Nanobody variants against a Vibrionaceae PilZ domain-containing protein

A tryptophan on a beta strand is the most distinctive residue of this site on the target, a PilZ domain-containing protein from Vibrionaceae. The binder is a nanobody, and both chains are numbered sequentially, with no antibody scheme. All structures and binding effects described here are computed, not measured.

Target sequence: MEQKKSQQQAQDTDQEEEEQKRSFFRLRYLEQDMPFIVCGNSTFKVCEVSEHGIRISVKDKVEPEEPVAGTIQFESGVWEIQGRTIRREEDELIIQLFQPIELKLINGEQLRLRRKYSRD

Starting nanobody: QWQLVESGGGLVQAGGSLRLSCTASGFTSIPKDMGWYRQTAGNEREWVALIKLGGSAYYADSVKGRFTISRDNAKNTVYLQMNSLKPEDTAVYYCTAAIRTGRRFRDLYWGQGTPVTVSS

The predicted pose of the binder on its target:
């Protein structure tokens, strides 16, 4: 809640609700389910996606150049991203996206994984 | 409307070579990306290679140095030259094509698959 009073784009309550809505669309993959991202001449496994960020594995790989530009191959479609590296946590690079991923793609991935791992 | 027709699969001895091809037809625009996935019995589809419209090629680590992807844009055809084949390359190989349908989004289309068996 860093915005001063609600007059700065959102009230405290609205900002908290917006943050909660965004956190509901965070998807962490098991290794066997990870999509890949193509950046320049390299590919990386995508460990986590959200509307405004992704995590990629850089284990045993050279980190992508900034700004990070690439394409993520989801099962239902390909999404072009651009973003900047926020930080690295062990072998994962956290990237903030300049343009959000459409929620329908993230929802589609959640449904795909639910079907795969449900009793169905 | 769209069809992706793979060909060139078959039975080959370990150490041998095969060349797969895949032709896209029934589309109104040239695919931005074309590529190959493969699937072994009981497993998820695994990405193999991707080639962009401009000719940049990308490979999964397991096939780097042995497989070469290329495309003929005039024929809307992608090729996968598979050399130094190993028994673990045995799979059904699927062609893919990504068609731009939004500013940052491409629909991903899949062929029906062509089986490759590499005997030891």
């Amino acid at each position: 809640m860093e915005q001063k009073k609600s007059q700065q784009q959102a009230q405290d309550t609205d900002q908290e609700e917006e943050e909660q809505k965004r956190s509901f669309f965070r998807l962490r993959y098991l290794e066997q389910d990870m999509p890949f991202i193509v950046c320049g001449n390299s590919t990386f496994k995508v460990c986590e996606v959200s509307e405004h960020g992704i995590r990629i594995s850089v284990k045993d790989k050279v980190e992508p150049e900034e700004p990070v530009a690439g394409t993520i191959q989801f099962e239902s479609g390909v999404w072009e991203i651009q973003g900047r590296t926020i930080r690295r946590e062990e072998d994962e690079l956290i990237i903030q996206l300049f343009q959000p991923i459409e929620l329908k793609l993230i929802n589609g991935e959640q449904l795909r994984l639910r079907r795969k791992y449900s009793r169905d | 409307q769209w069809q992706l027709v793979e060909s060139g699969g078959g039975l080959v001895q370990a150490g041998g070579s095969l060349r797969l091809s895949c032709t896209a037809s029934g589309f109104t625009s040239i695919p931005k990306d074309m590529g190959w996935y493969r699937q072994t019995a009981g497993n998820e589809r695994e990405w193999v290679a991707l080639i962009k419209l401009g000719g940049s090629a990308y490979y999964a680590d397991s096939v780097k140095g042995r497989f070469t992807i290329s495309r003929d844009n005039a024929k809307n055809t992608v090729y996968l030259q598979m050399n130094s084949l190993k028994p673990e390359d045995t799979a059904v190989y699927y062609c893919t094509a990504a068609i731009r349908t939004g500013r940052r989004f491409r629909d991903l289309y899949w062929g029906q698959g062509t089986p490759v068996t590499v005997s030891s």

At the start, binder residues 104 to 106 in CDR3 run along the target strand carrying Val78, Trp79 and Glu80. The binder's Trp47 and Tyr58 cover a second patch, around target Phe36, Val38 and Thr43. Framework residues Glu44 and Asp61 form salt bridges with target Lys116 and Lys61, respectively. Each variant is made from, and compared with, the best design so far.

Variant 1. R106E, in CDR3, is predicted to be severely damaging. The original arginine makes a backbone hydrogen bond with target Val78, rests against that residue and forms a salt bridge with target Glu80. With glutamate, the model finds no reliable binding position. Repulsion from Glu80 is a plausible cause, and the starting design is retained.

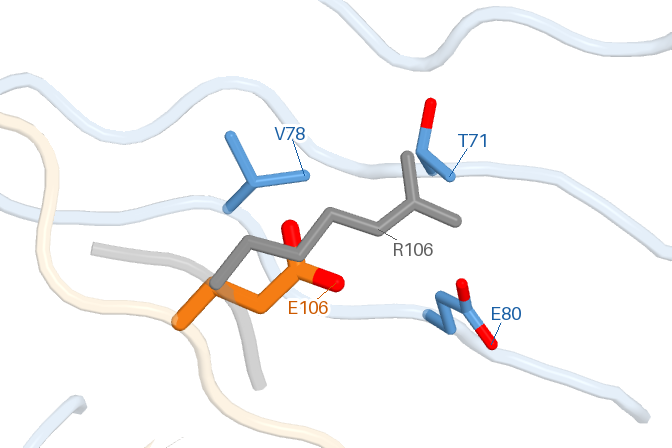
R106E beside target Thr71, Val78 and Glu80, with the old side chain in gray, the new one in orange and target residues in blue. Here and below, any dashes link polar atoms that lie close in one sampled model; the description keeps to bonds found in a majority of the models.

Variant 2. With Y58T in CDR2, the nanobody is far less likely to bind, by the model. Tyrosine lies across target Val38, Asn41 and Thr43 and hydrogen-bonds to the backbone of Gly40. The threonine variant cannot be placed with confidence, perhaps because a short, branched side chain cannot cover the surface that a ring does. Tyr58 stays.

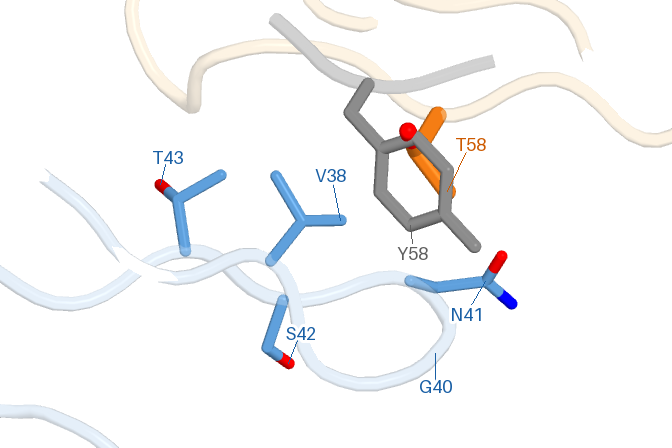
Y58T with target Val38, Gly40, Asn41 and Thr43.

Variant 3. Predicted affinity increases with R106S. Serine keeps the backbone hydrogen bond to target Val78 but gives up arginine's packing there and its salt bridge to target Glu80, which now pairs with binder Lys32. Position 106 therefore seems to contribute mainly through its backbone, while another residue can supply the positive charge. This becomes the best design so far.

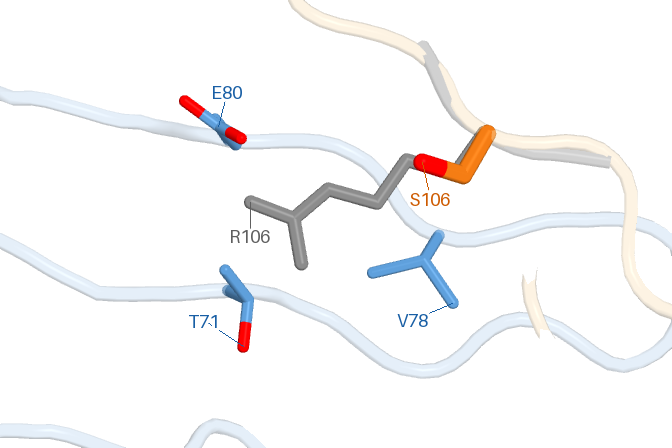
R106S with target Thr71, Val78 and Glu80.

Variant 4. Together, R104E and F105S in CDR3 are predicted to destabilize the complex greatly. Glutamate retains arginine's contact with target Trp79 and its backbone bond to Glu80, but loses Gln99 and lies against the like-charged Glu80. Phenylalanine touches target Gly77, Trp79 and Leu105, whereas serine reaches only Trp79. Binder Tyr58 also loses target Thr43. Charge repulsion and reduced hydrophobic burial may both contribute, and neither change is kept.

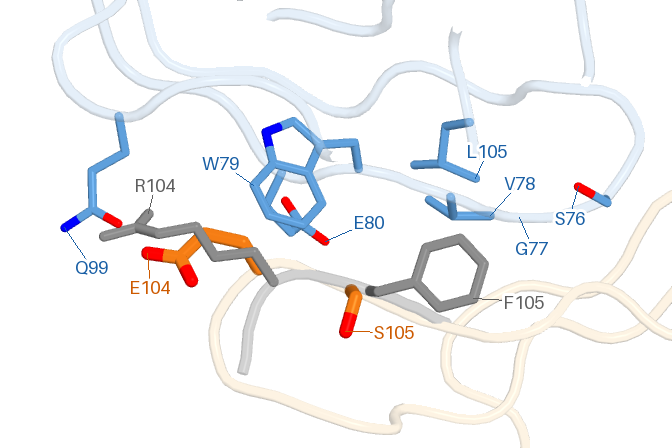
R104E and F105S with target Gly77, Trp79, Glu80, Gln99 and Leu105.

Variant 5. Y58H is predicted to be tolerated, leaving binding about the same. Histidine still contacts target Val38 and Asn41, though it lacks tyrosine's contact with Thr43 and hydrogen bond to Gly40. Elsewhere, binder Tyr37 gains a hydrogen bond to target Gln73. Set beside the threonine result, this suggests that a flat ring matters more than the bond to Gly40. With no clear gain, tyrosine is retained.

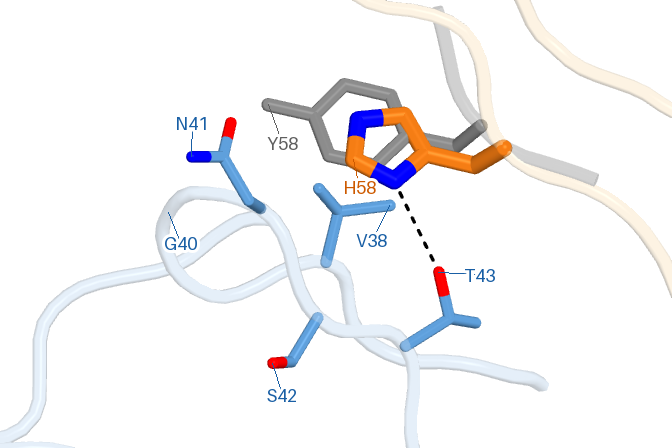
Y58H with target Val38, Gly40, Asn41 and Thr43.

Variant 6. The variant combining K32L in CDR1 and R100K in CDR3 is expected to be a stronger binder. The salt bridge to target Glu80 passes from binder Lys32 to Lys100, where arginine only grazed it. Leu32 makes no lasting target contact, and binder Tyr37 gains a hydrogen bond to target Gln73. Position 100 may present the charge more favorably, but the two effects cannot be separated. Both changes are carried forward.

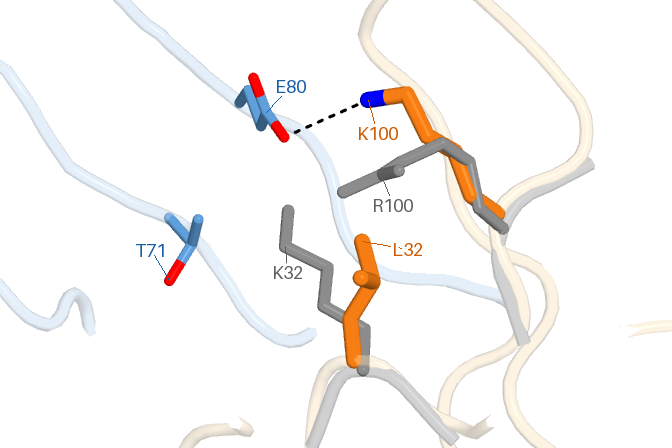
R100K and K32L with target Thr71 and Glu80.

Variant 7. When Y58I is paired with A98M in CDR3, predicted affinity decreases sharply. Of tyrosine's target contacts, isoleucine keeps only Asn41. Methionine rests against target Val78, which alanine hardly reaches, and binder Leu108 gains contact there too. The result fits a preference for a ring at position 58 over hydrophobicity alone, although methionine may carry its own cost. Both changes are dropped.

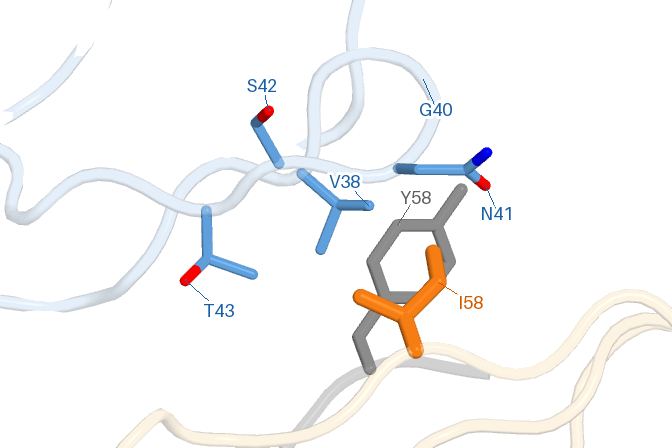
Y58I with target Val38, Gly40, Asn41 and Thr43.

Variant 8. F105P makes binding much less likely, by the model. In the best design so far, phenylalanine sits among target Gly77, Trp79, Lys104 and Leu105, while the proline variant has no dependable docked arrangement. Proline removes a large hydrophobic group and restricts the backbone, which could disturb the strand pairing on either side. It is not kept.

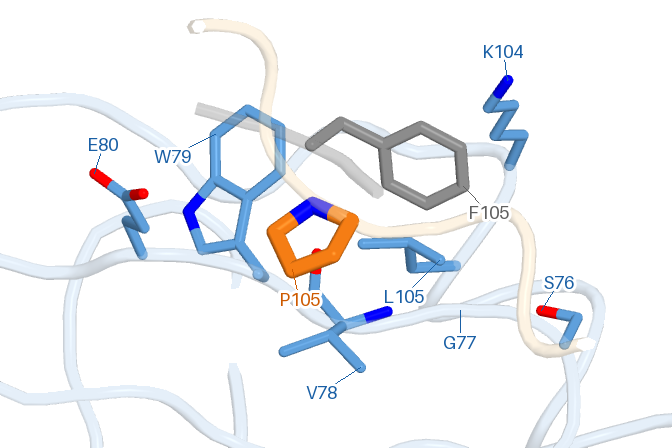
F105P, laid onto the earlier design's pose, with target Gly77, Trp79, Lys104 and Leu105.

Variant 9. R104H with F105K is expected to give a weaker binder. Histidine preserves the contact with target Trp79 and the backbone bond to Glu80 but no longer reaches Gln99. Lysine touches only Trp79, giving up target Gly77, Lys104 and Leu105, and binder Tyr37 loses its bond to target Gln73. A positive charge probably suits this largely nonpolar patch poorly, especially beside a target lysine, though either change could be responsible. The pair is set aside.

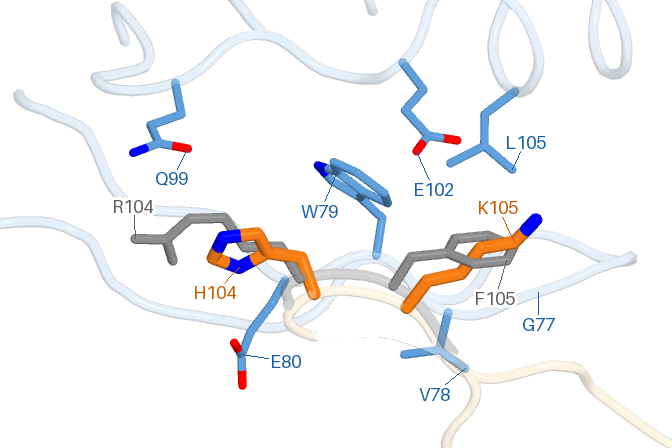
R104H and F105K with target Gly77, Trp79, Glu80, Gln99 and Leu105.

Variant 10. The combination of L50S in CDR2 and F105Y is predicted to be highly damaging. Binder Leu50 lightly touches target Phe36, Val38 and Gln73, while serine brushes only Gln73. Tyrosine keeps all of phenylalanine's contacts and adds a hydrogen bond to the backbone of target Ser76, but binder Glu44 loses its salt bridge to target Lys116. These modest shifts do not fully explain so large an effect, though lost hydrophobic cover at position 50 may contribute. Neither change is adopted.

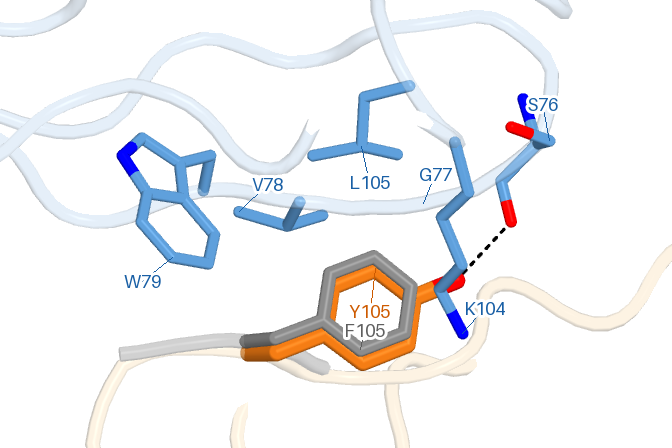
F105Y with target Ser76, Gly77, Trp79, Lys104 and Leu105.

Variant 11. D33A in CDR1 and S106G bring a large decrease in predicted affinity. Alanine loses aspartate's faint contacts with target Thr71, Gln73 and Val78, while glycine keeps the backbone bond to Val78. Binder Leu50 and Tyr58 gain some packing, but Lys100 loses its salt bridge to target Glu80, and Phe105 parts from target Gly77 and Leu105. Glycine may loosen CDR3, or the binder's Asp33 may help hold that loop in place. Aspartate and serine both stay.

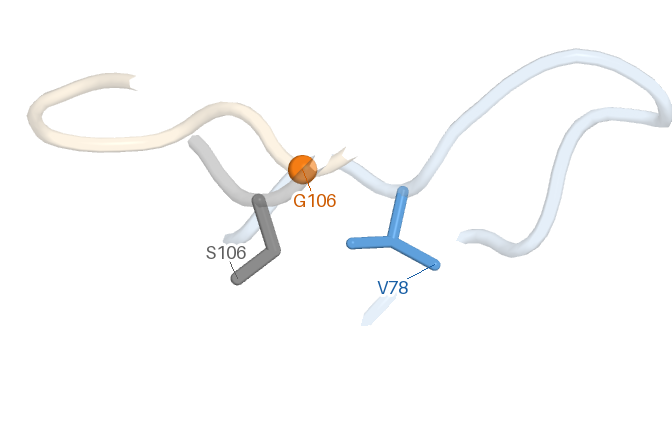
S106G with target Val78.

Variant 12. R103P and F105L, both in CDR3, are together predicted to stabilize the complex. Proline, like the arginine before it, only skims target Glu80. Leucine gives up target Gly77 but still nestles against target Trp79, Lys104 and Leu105, so this position appears not to need an aromatic ring. Binder Leu108 gains a backbone hydrogen bond with target Ser76, while binder Trp110 and Leu50 settle against target Glu75 and Val38, respectively. Proline may stiffen the loop and leucine may let it sit closer, but neither is tested alone. This is now the best design so far.

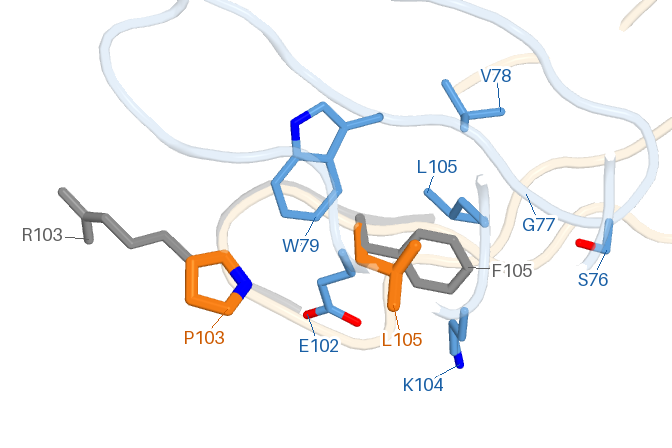
F105L and R103P with target Ser76, Gly77, Trp79, Lys104 and Leu105.

Variant 13. By the model, a nanobody with L50Q and K52Y in CDR2 is far less likely to bind. Before the changes, Leu50 lies against target Phe36 and Val38, and Lys52 hydrogen-bonds to target Thr71. Afterwards no convincing complex emerges. A polar amide may be a poor match for the hydrophobic pair, and a bulky ring may not fit where flexible lysine does. Both changes are discarded.

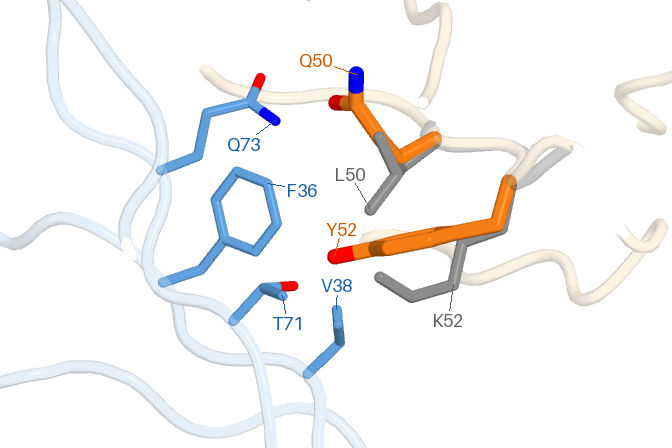
K52Y and L50Q, laid onto the earlier design's pose, with target Phe36, Val38, Thr71 and Gln73.

Variant 14. Predicted affinity decreases with D33T. The binder's aspartate makes only glancing contact with target Thr71, Gln73 and Val78, and threonine keeps just that with Gln73. Other interactions disappear too: binder Leu50 with target Val38, binder Lys52 with target Thr71, and the backbone bond between binder Leu108 and target Ser76. Asp33 thus seems to organize its surroundings, possibly by orienting Lys52 through charge attraction, and it is retained.

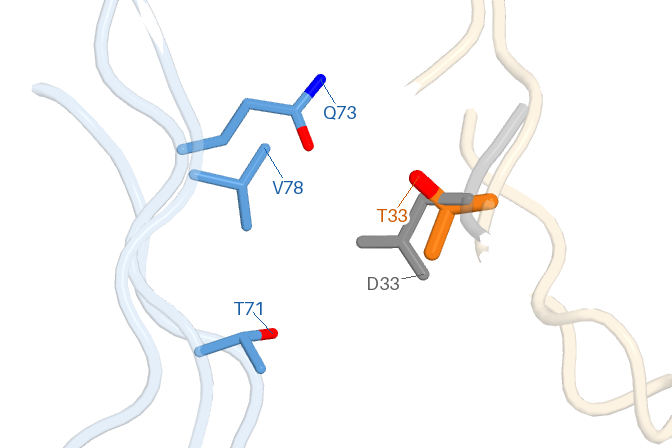
D33T with target Thr71, Gln73 and Val78.

Variant 15. Y58D is predicted to destabilize the complex severely. Tyrosine here spans target Val38, Gly40, Asn41 and Thr43 and bonds to the Gly40 backbone, whereas aspartate leaves the binding position uncertain. Like threonine and isoleucine, it lacks a flat ring, and burying its charge near Val38 would probably add a further cost. Tyr58 remains.

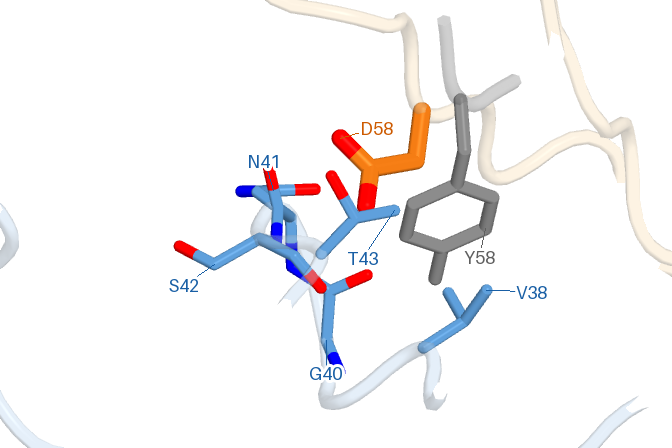
Y58D with target Val38, Gly40, Asn41 and Thr43.

Variant 16. With S106K and L108V in CDR3, a weaker binder is expected. Lysine keeps the backbone bond to target Val78 and adds packing there. Valine keeps the backbone bond to target Ser76 and the contact with Gly77, but leans on Ser76 in place of Gln73. Binder Tyr37, Leu50 and Lys52 lose their respective interactions with target Gln73, Val38 and Thr71. A long residue at 106 may shift the nanobody, consistent with serine's advantage over arginine, but the shorter valine could do so too. The pair is not kept.

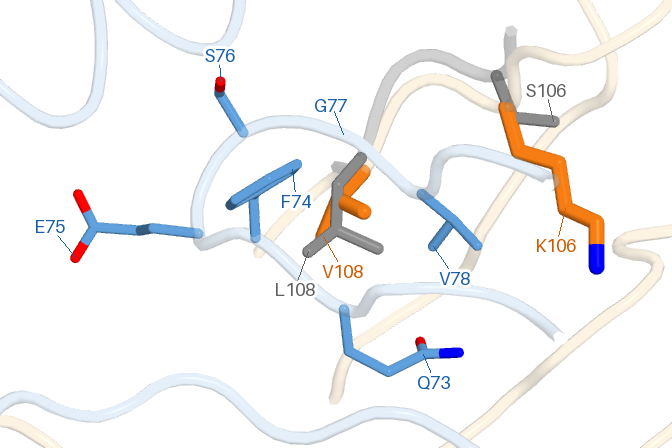
L108V and S106K with target Gln73, Ser76, Gly77 and Val78.

Variant 17. K52F together with L105G is predicted to be very damaging, and the model cannot settle on a bound arrangement. Phenylalanine cannot reproduce a lysine side chain's hydrogen bond to target Thr71. Glycine has no side chain to place against target Trp79, Lys104 and Leu105, and it also makes CDR3 more flexible. Either loss might account for the result, and both changes are rejected.

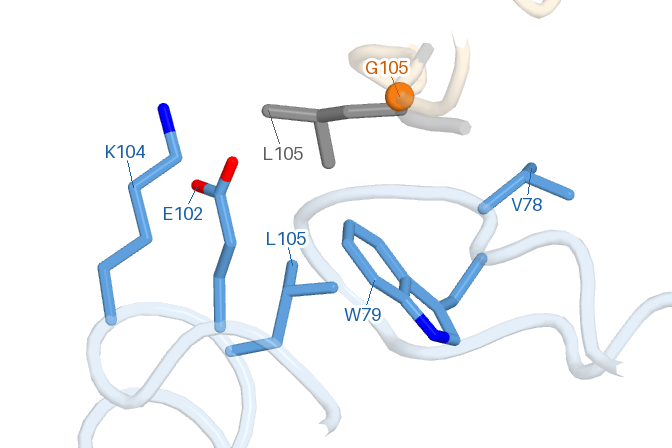
L105G, laid onto the earlier design's pose, with target Trp79, Lys104 and Leu105.

Variant 18. D107N, in CDR3, leaves predicted affinity essentially unchanged. Aspartate and asparagine both sit at the fringe of target Ser76, Gly77 and Lys104, so the negative charge appears dispensable. Binder Leu108 loses its backbone bond to target Ser76, and binder Trp110 its packing against target Glu75, without an evident penalty. The design keeps Asp107.

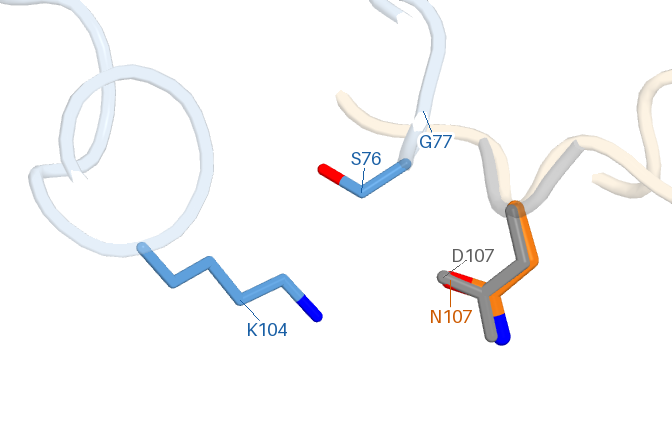
D107N with target Ser76, Gly77 and Lys104.

The best design overall is variant 12, which carries K32L, R100K, R103P, F105L and R106S. It is expected to be a much stronger binder than the start, and its interface is modelled with confidence.

Final sequence: QWQLVESGGGLVQAGGSLRLSCTASGFTSIPLDMGWYRQTAGNEREWVALIKLGGSAYYADSVKGRFTISRDNAKNTVYLQMNSLKPEDTAVYYCTAAIKTGPRLSDLYWGQGTPVTVSS

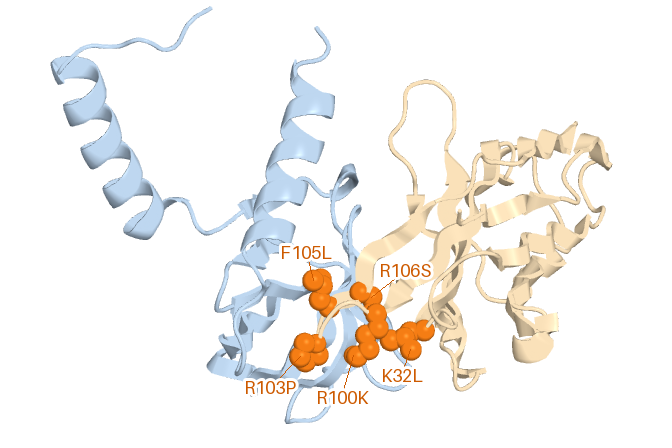
The whole final complex, with the target in pale blue, the binder in pale orange and the side chains that differ from the start as orange spheres.

The predictions favor a binder whose CDR3 pairs with the target backbone around Trp79, with binder positions 104 and 106 bonding to target Glu80 and Val78. Between them, position 105 suits a hydrophobic side chain, leucine or phenylalanine, that reaches target Trp79, Lys104 and Leu105. Serine is the preferred residue tried at 106. Arg104 adds contact with target Gln99, and Leu108 extends the pairing to target Ser76, although that last bond appears optional.

On the second patch, the predictions favor a flat ring at binder position 58, either tyrosine or histidine, with Trp47 and Leu50 giving hydrophobic cover around target Phe36 and Val38. Binder Asp33 is worth keeping despite its slight direct contact. The best design also has hydrogen bonds from Lys52 and Tyr37 to target Thr71 and Gln73, and salt bridges from Glu44 and Asp61 to basic target residues, but no variant tests these positions alone.

The clearest things to avoid, by the model, are glutamate at binder position 106, proline at 105, and short side chains without a ring at 58. Very small or charged residues at 105, polar ones at 50, aromatic ones at 52, and glycine or lysine at 106 also look unfavorable, though that evidence comes only from paired changes.